# Fitting a minibinder to a MarR-type domain

We begin with a 73-residue minibinder resting against its target, an HTH marR-type domain-containing protein from Alphaproteobacteria.

The target sequence: MANQRPDLLARRLVRDMMIYTRGVKMRWVPLETVARRLVLKDANATSAALALAESEGWLTVKDGESLCLTDAGRQMAKL

The starting binder: MAKLSEEELDELERAVRESPEGPLDGAFRFTERFLERNPEIAREFAGYPDDSFEAIVHRAALQFLDQLDEYRQ

Backbone model:
């Protein structure tokens, strides 16, 4: 597929969420807000990265539109 | 897009590893200093005309961490 490194983008998304939410639990952030802040232009690459972050348990994704950082995501961002 | 040299990646790794406030803070501090010394490179991370320097540093730091992740592989 055309996604060159979904694992890198997934980590970038999680790290952005960690910074933006300051690690606060149960904080839902619109995907568009994150995508705008990171200037993400490739929707397919973004979707693949979100799927990976979800499968790793780092983010919870609602309706493909909202993101919430999990405890596992917080731990990944500290590495 | 600006790529860090091996020497710069080693410095970033030390900043990440040694930061008392955590790896994201270490990356942010490294990137802040780097862009202050290389303002022409900061322009590569501007996304919008009214970006603050902090927004530029934020975006650059995350991109530099991507490079560090690849370097460690």
């Amino acid at each position: 597929m055309a996604n060159q490194r979904p694992d890198l983008l997934a980590r970038r998304l999680v790290r952005d969420m960690m910074i933006y939410t300051r690690g606060v639990k149960m904080r839902w952030v619109p995907l568009e807000t994150v995508a705008r802040r990171l200037v993400l232009k490739d929707a397919n690459a973004t979707s693949a990265a979100l799927a990976l972050a979800e499968s790793e348990g780092w983010l919870t994704v609602k309706d493909g539109e909202s993101l919430c950082l999990t405890d596992a995501g917080r731990q990944m961002a500290k590495l | 897009m600006a790529k860090l040299s091996e020497e710069e990646l080693d410095e970033l790794e030390r900043a990440v590893r040694e930061s008392p406030e955590g790896p994201l803070d270490g990356a942010f501090r490294f990137t802040e200093r780097f862009l202050e010394r290389n303002p022409e490179i900061a322009r590569e991370f501007a996304g919008y005309p009214d970006d603050s320097f902090e927004a530029i540093v934020h975006r650059a730091a995350l991109q530099f961490l991507d490079q560090l992740d690849e370097y460690r592989q």

Every structure here is a prediction, and every effect on binding is computed from those structures rather than measured.

The binder lies mainly on its fourth helix. There, H58 hydrogen bonds to target D16, R59 hydrogen bonds to the backbone of target R37, and L62 nestles against target R12, R15 and D16. Further along, binder D66, D69 and E70 form salt bridges with target R12, R15 and R5, respectively. From helix 2, P23 meets target K78 and L79, and L24 covers target R15, M18 and I19. In a binder loop, Y48 hydrogen bonds to the backbone of target R36.

## Helix 4 and the target's arginines

Round 1 is Q63L, and the variant is predicted to be a far worse binder than the starting design. Binder Q63 only grazes target R12, yet with leucine there, the binder has no reliable placement on the target. So light a contact doesn't explain so large a drop. The starting design remains the current lead.

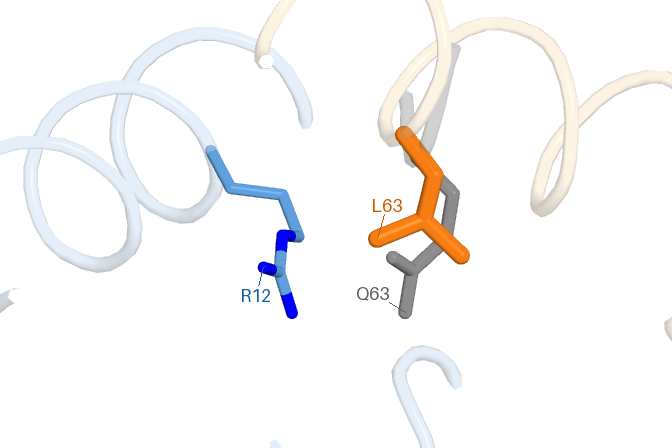
Q63L beside target R12, with the old side chain in gray, the new one in orange and the target in blue. Each close-up shows one of several predicted models, with close polar atoms joined by dashes; some don't hold up in repeat predictions, and the text doesn't count them.

Round 2 brings D66L/E70L, and the modelled bond with the target is far weaker than in the current lead. Binder D66 and E70 pair with target R12 and R5, and both lean on target L8. Leucines might suit L8, but they cannot form salt bridges, and no convincing complex emerges. Lost charge pairing is a likely cause, though we cannot separate the edits.

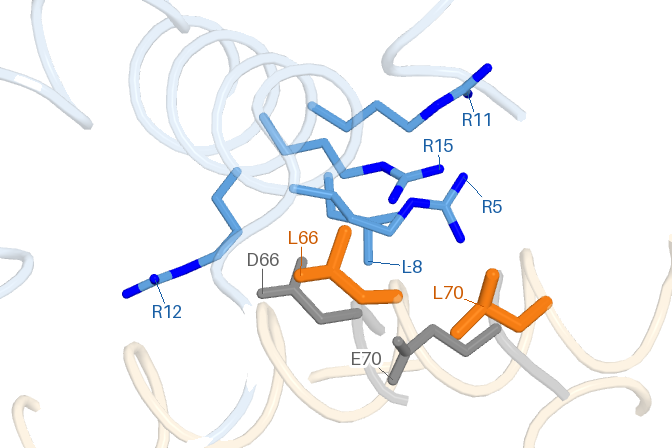
D66L/E70L with target R5, L8, R11, R12 and R15.

With A55L, in round 3, the binder is expected to grip the target better. Binder A55, in helix 4, makes no lasting contact, whereas leucine reaches target R37. Arginine has a hydrocarbon stem beneath its charged tip, so a nonpolar neighbor can suit it. That packing seems to outweigh the loss of binder Y48's hydrogen bond to target R36, and A55L is carried forward.

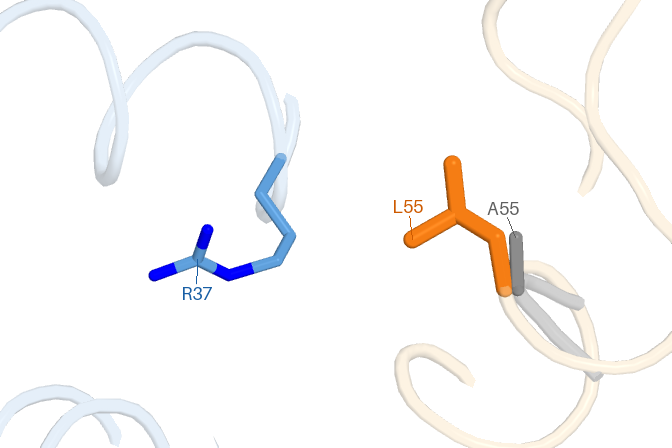
A55L next to target R37.

## Helix 2 and the patch around target I19

Round 4 tries P23D/L24F, a worse binder than the current lead in the prediction. Binder P23 rests on target K78, while aspartate just brushes target L79. Phenylalanine keeps L24's partners, target R15, M18 and I19, and adds L79. Other packing appears around target I19 and L79, but binder L65 leaves target R15 and binder E70 leaves target L8. The gains may come at the expense of helix 4's fit, and either edit could be responsible.

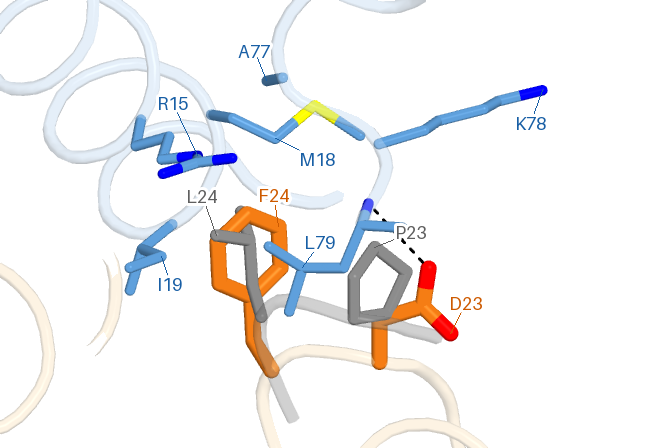
P23D/L24F among target R15, M18, I19, A77, K78 and L79.

In round 5's L24A/D66E variant, computed binding is far weaker than in the current lead. Alanine touches target I19 and R22 but gives up R15 and M18, while glutamate preserves the salt bridge to target R12. The whole binder shifts: its D25 pairs with target R22, its R29 comes close to that same positive charge, and its L62 comes off target R12. Perhaps the leucine's bulk helps set the pose, although the longer acid could also move it.

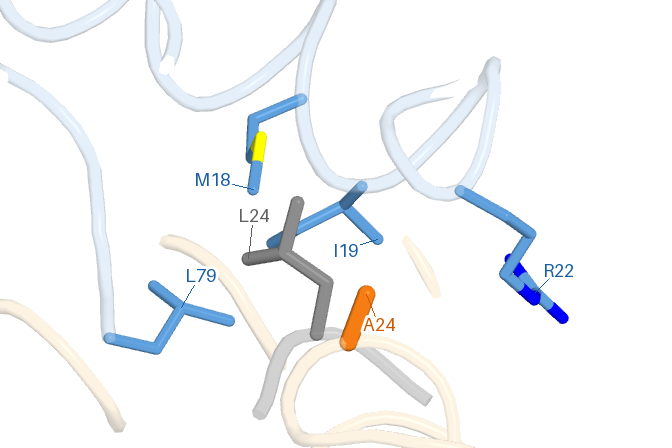
L24A near target M18, I19, R22 and L79, with the old binder laid onto the new pose.

## The loop and the middle of helix 4

With G47K/Y48L, in round 6, the predicted grip is far worse. In the lead, binder G47 skims target V39 and Y48 lies against target R36; the variant cannot be placed with confidence. Replacing glycine may strain the loop, lysine brings positive charge toward the target's arginines, and leucine lacks tyrosine's broad ring. Any of these could contribute.

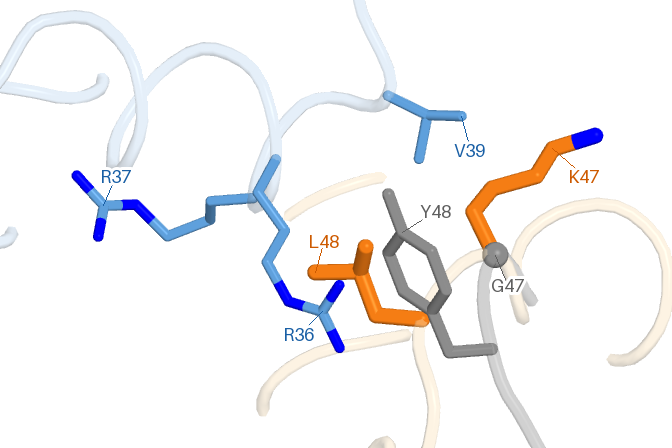
G47K/Y48L laid onto the earlier design's pose, beside target R36, R37 and V39.

Round 7, Q63P, gives what is modelled as a far worse binder than the current lead. In this lead, binder Q63 sits against target R12, which proline hardly reaches. Binder F28 picks up target I19, but binder P23, L24 and E70 lose their respective contacts with target K78, R15 and L8. Proline cannot donate a helical backbone hydrogen bond, so a distorted helix 4 could explain these scattered changes.

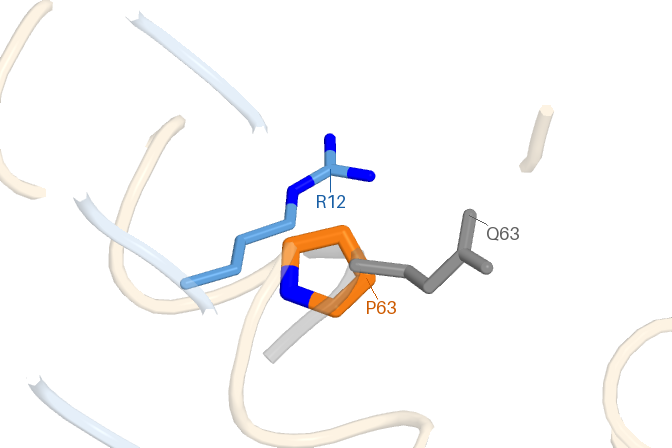
Q63P alongside target R12.

Round 8 pairs T31A/A61R, and the bond with the target is predicted to be stronger than in the current lead. Binder position 31, in helix 2, has no steady contact before or after. At 61, arginine reaches target I19 where alanine does not, plausibly using its long stem. Binder H58 also gains packing against target Y20, and D66 against target R12, while L62 loses target D16. We can credit only the pair, and both edits join A55L in the lead.

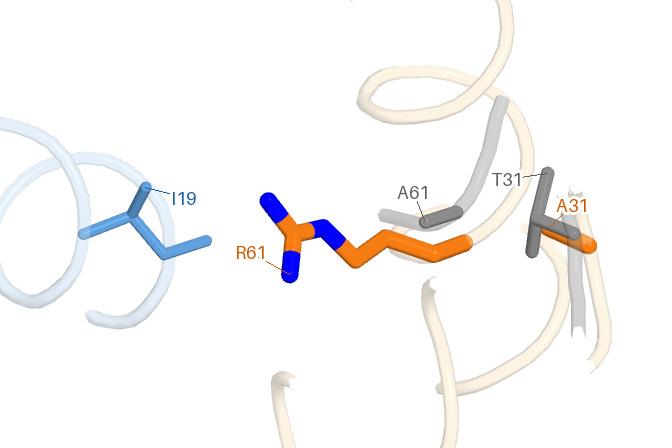
T31A/A61R shown with target I19.

## Around target I19 and the target's C-terminus

With P23Y/G47I, in round 9, the binder is expected to hold the target less well. Tyrosine keeps proline's contact with target K78, adds L79 and hydrogen bonds to its backbone. Isoleucine settles against target V39, which glycine scarcely meets. Meanwhile, binder H58 loses its packing against target D16. The local contacts look richer, so the cost may lie in that loss or in a less flexible loop.

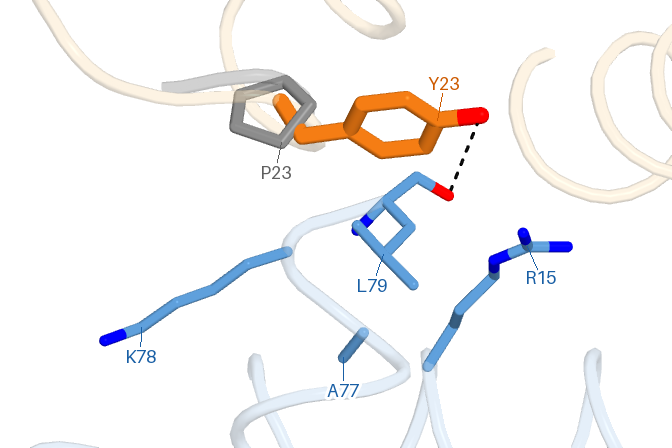
P23Y with target R15, A77, K78 and L79.

Round 10 is R61F, computed to be a worse binder than the current lead. Phenylalanine meets target I19, just as arginine does. Helix 2, however, changes partners: binder V16 and L24 gain target L79, while P23 loses target K78 and L24 loses target R15 and M18. A rigid ring may crowd a space that a flexible arginine can share.

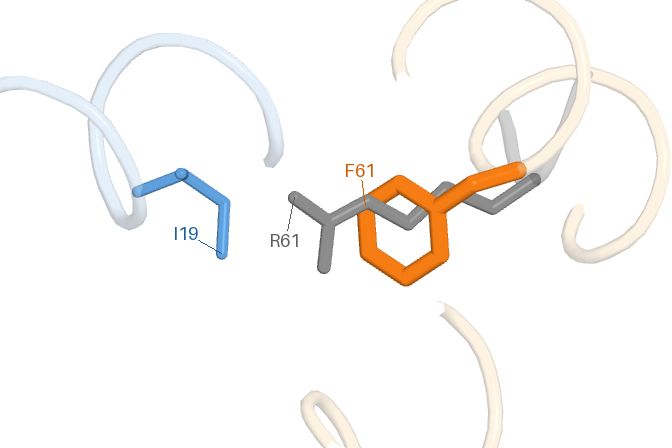
R61F beside target I19.

In round 11's R61W variant, predicted binding is far weaker than in the current lead. Tryptophan also retains target I19, and the binder again trades contacts with target K78 and R15 for contacts with L79. This time binder H58 also stops packing against target D16. The larger ring costs more, which fits the idea of crowding, and R61 stays.

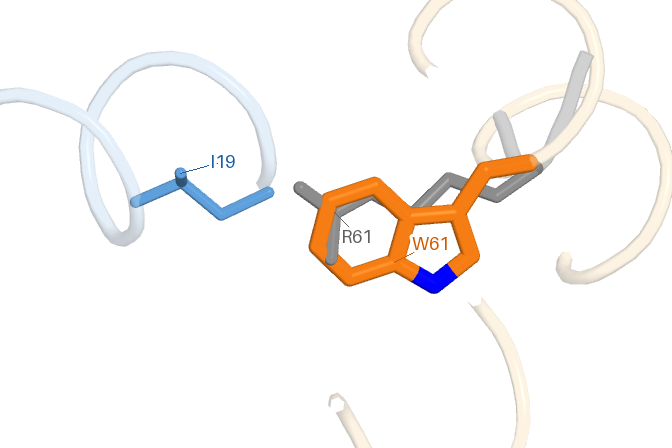
R61W beside target I19.

## Helix 3 and the center of the interface

With M1F/F45S, in round 12, the modelled grip is far worse. Binder M1 has a glancing contact with target A2, and phenylalanine makes no stable one. Position 45, in binder helix 3, has no steady target contact either way. Still, binder P23 and L24 let go of target K78 and R15, even as binder D66 gains a salt bridge to R15. Swapping an aromatic ring for serine might loosen the binder's own fold, but the contacts don't establish that.

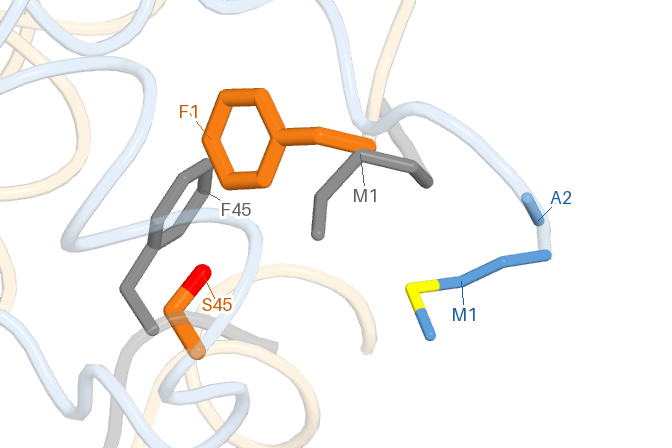
M1F/F45S shown with target M1 and A2.

Round 13 is L62R, and the prediction is a far worse binder than the current lead. Binder L62 is tucked among target R12, R15 and L38; with arginine, no dependable binding arrangement appears. A longer, positive side chain probably meets both crowding and repulsion between those target arginines.

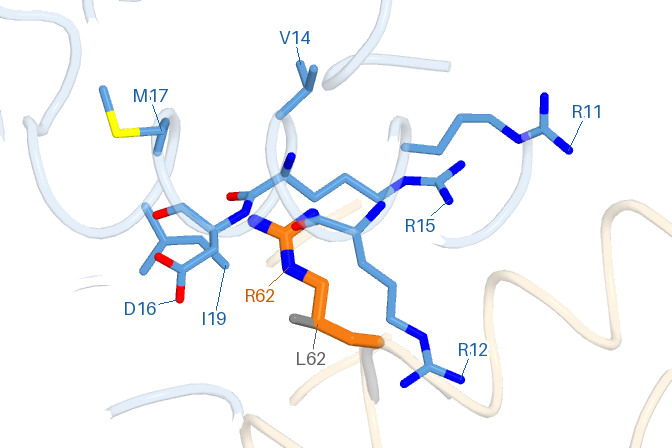
L62R laid onto the earlier design's pose, among target residues including R11, R12, R15, D16 and I19.

Round 14 combines F45Y/Q63L, and the computed bond is stronger than in the current lead. Tyrosine keeps a ring at binder position 45, still without steady target contact. Leucine at 63 lies against target R12, which glutamine only brushes in this lead, perhaps another case of packing along an arginine stem. Remember, though, that Q63L alone fares far worse in the starting design. Its effect apparently depends on F45Y, on the edits adopted since, or on both. The pair is carried forward.

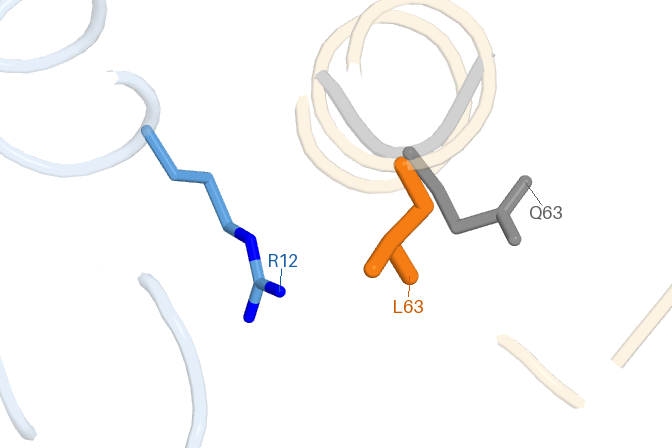
Q63L next to target R12.

With H58D/L62E, in round 15, the binder is predicted to grip far worse. Binder H58 hydrogen bonds to target D16 and contacts I19 and Y20, while binder L62 touches target R12, R15 and D16. The variant finds no trustworthy placement. Acids may look attractive for an arginine-rich target, but these would sit near its D16, probably exchanging a hydrogen bond and nonpolar packing for repulsion.

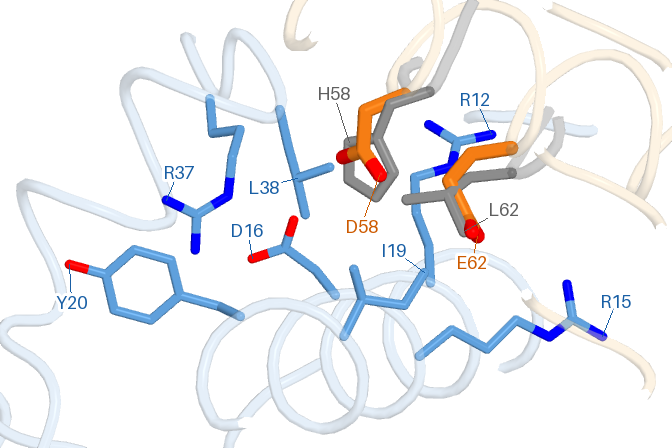
H58D/L62E with target R12, R15, D16, I19, Y20, R37 and L38.

Round 16, L62I, yields a worse predicted binder than the current lead. Isoleucine keeps target R12 and R15 but misses D16, and binder E70 slips off target L8. Size and hydrophobicity hardly change, so shape is the likely issue: isoleucine branches closer to the backbone and suits a helix less well.

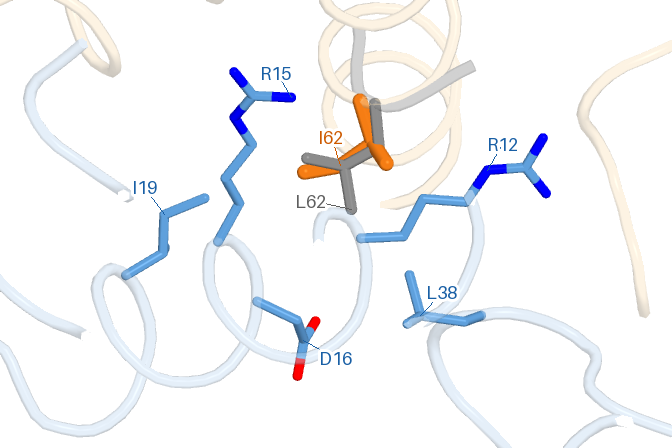
L62I among target R12, R15, D16, I19 and L38.

In round 17's L62E/D66N variant, the bond is expected to be far weaker than in the current lead. Glutamate puts a charge where binder L62 meets target R12, R15 and D16, and asparagine removes the charge that binder D66 offers target R12. The binder's position becomes uncertain. This echoes the earlier losses at both sites, without telling us which matters more.

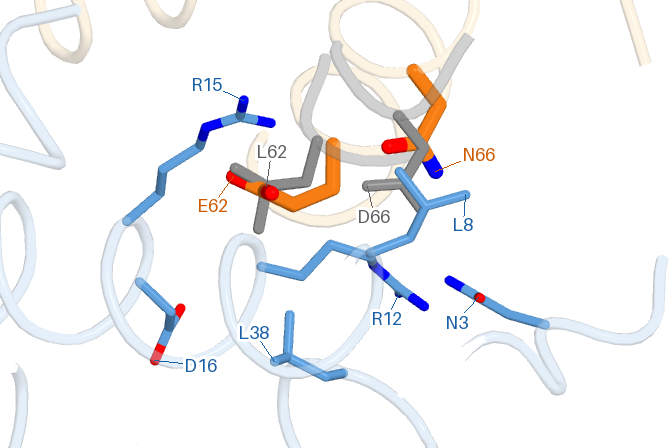
L62E/D66N with target N3, L8, R12, R15, D16 and L38.

## The whole interface

The best design overall is the lead from round 14, carrying T31A/F45Y/A55L/A61R/Q63L. It is predicted to bind far better than the starting design, with a confidently modelled interface.

Its sequence: MAKLSEEELDELERAVRESPEGPLDGAFRFAERFLERNPEIAREYAGYPDDSFELIVHRARLLFLDQLDEYRQ

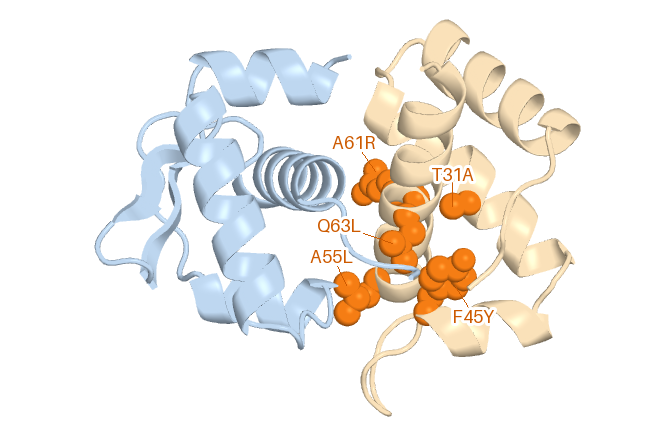
The final complex, with the target in pale blue, the binder in pale orange and the side chains that differ from the start as orange spheres.

So what does this target want? The predictions favor a helix that both packs against its arginines and pairs with their charges. On the binder, that means leucine at 55 and 62, with acids at 66, 69 and 70 facing target R12, R15 and R5. The favored design also keeps H58 for target D16, R59 for the backbone of target R37, and G47 and Y48 in the loop. Around target I19, the preference is for binder L24, with P23 beside it, and for a flexible arginine over an aromatic ring at 61. Binder A31, Y45 and L63 have support only in combination with other edits.

The predictions argue against charge or early branching at binder position 62, proline at 63 and bulky rings at 61. Less directly, the paired edits warn against an acid at 58, stripping the acids from helix 4, or losing the ring at 45. Extra contact with target L79 is no goal in itself: the favored binder keeps its seat on target R12, R15, D16 and I19.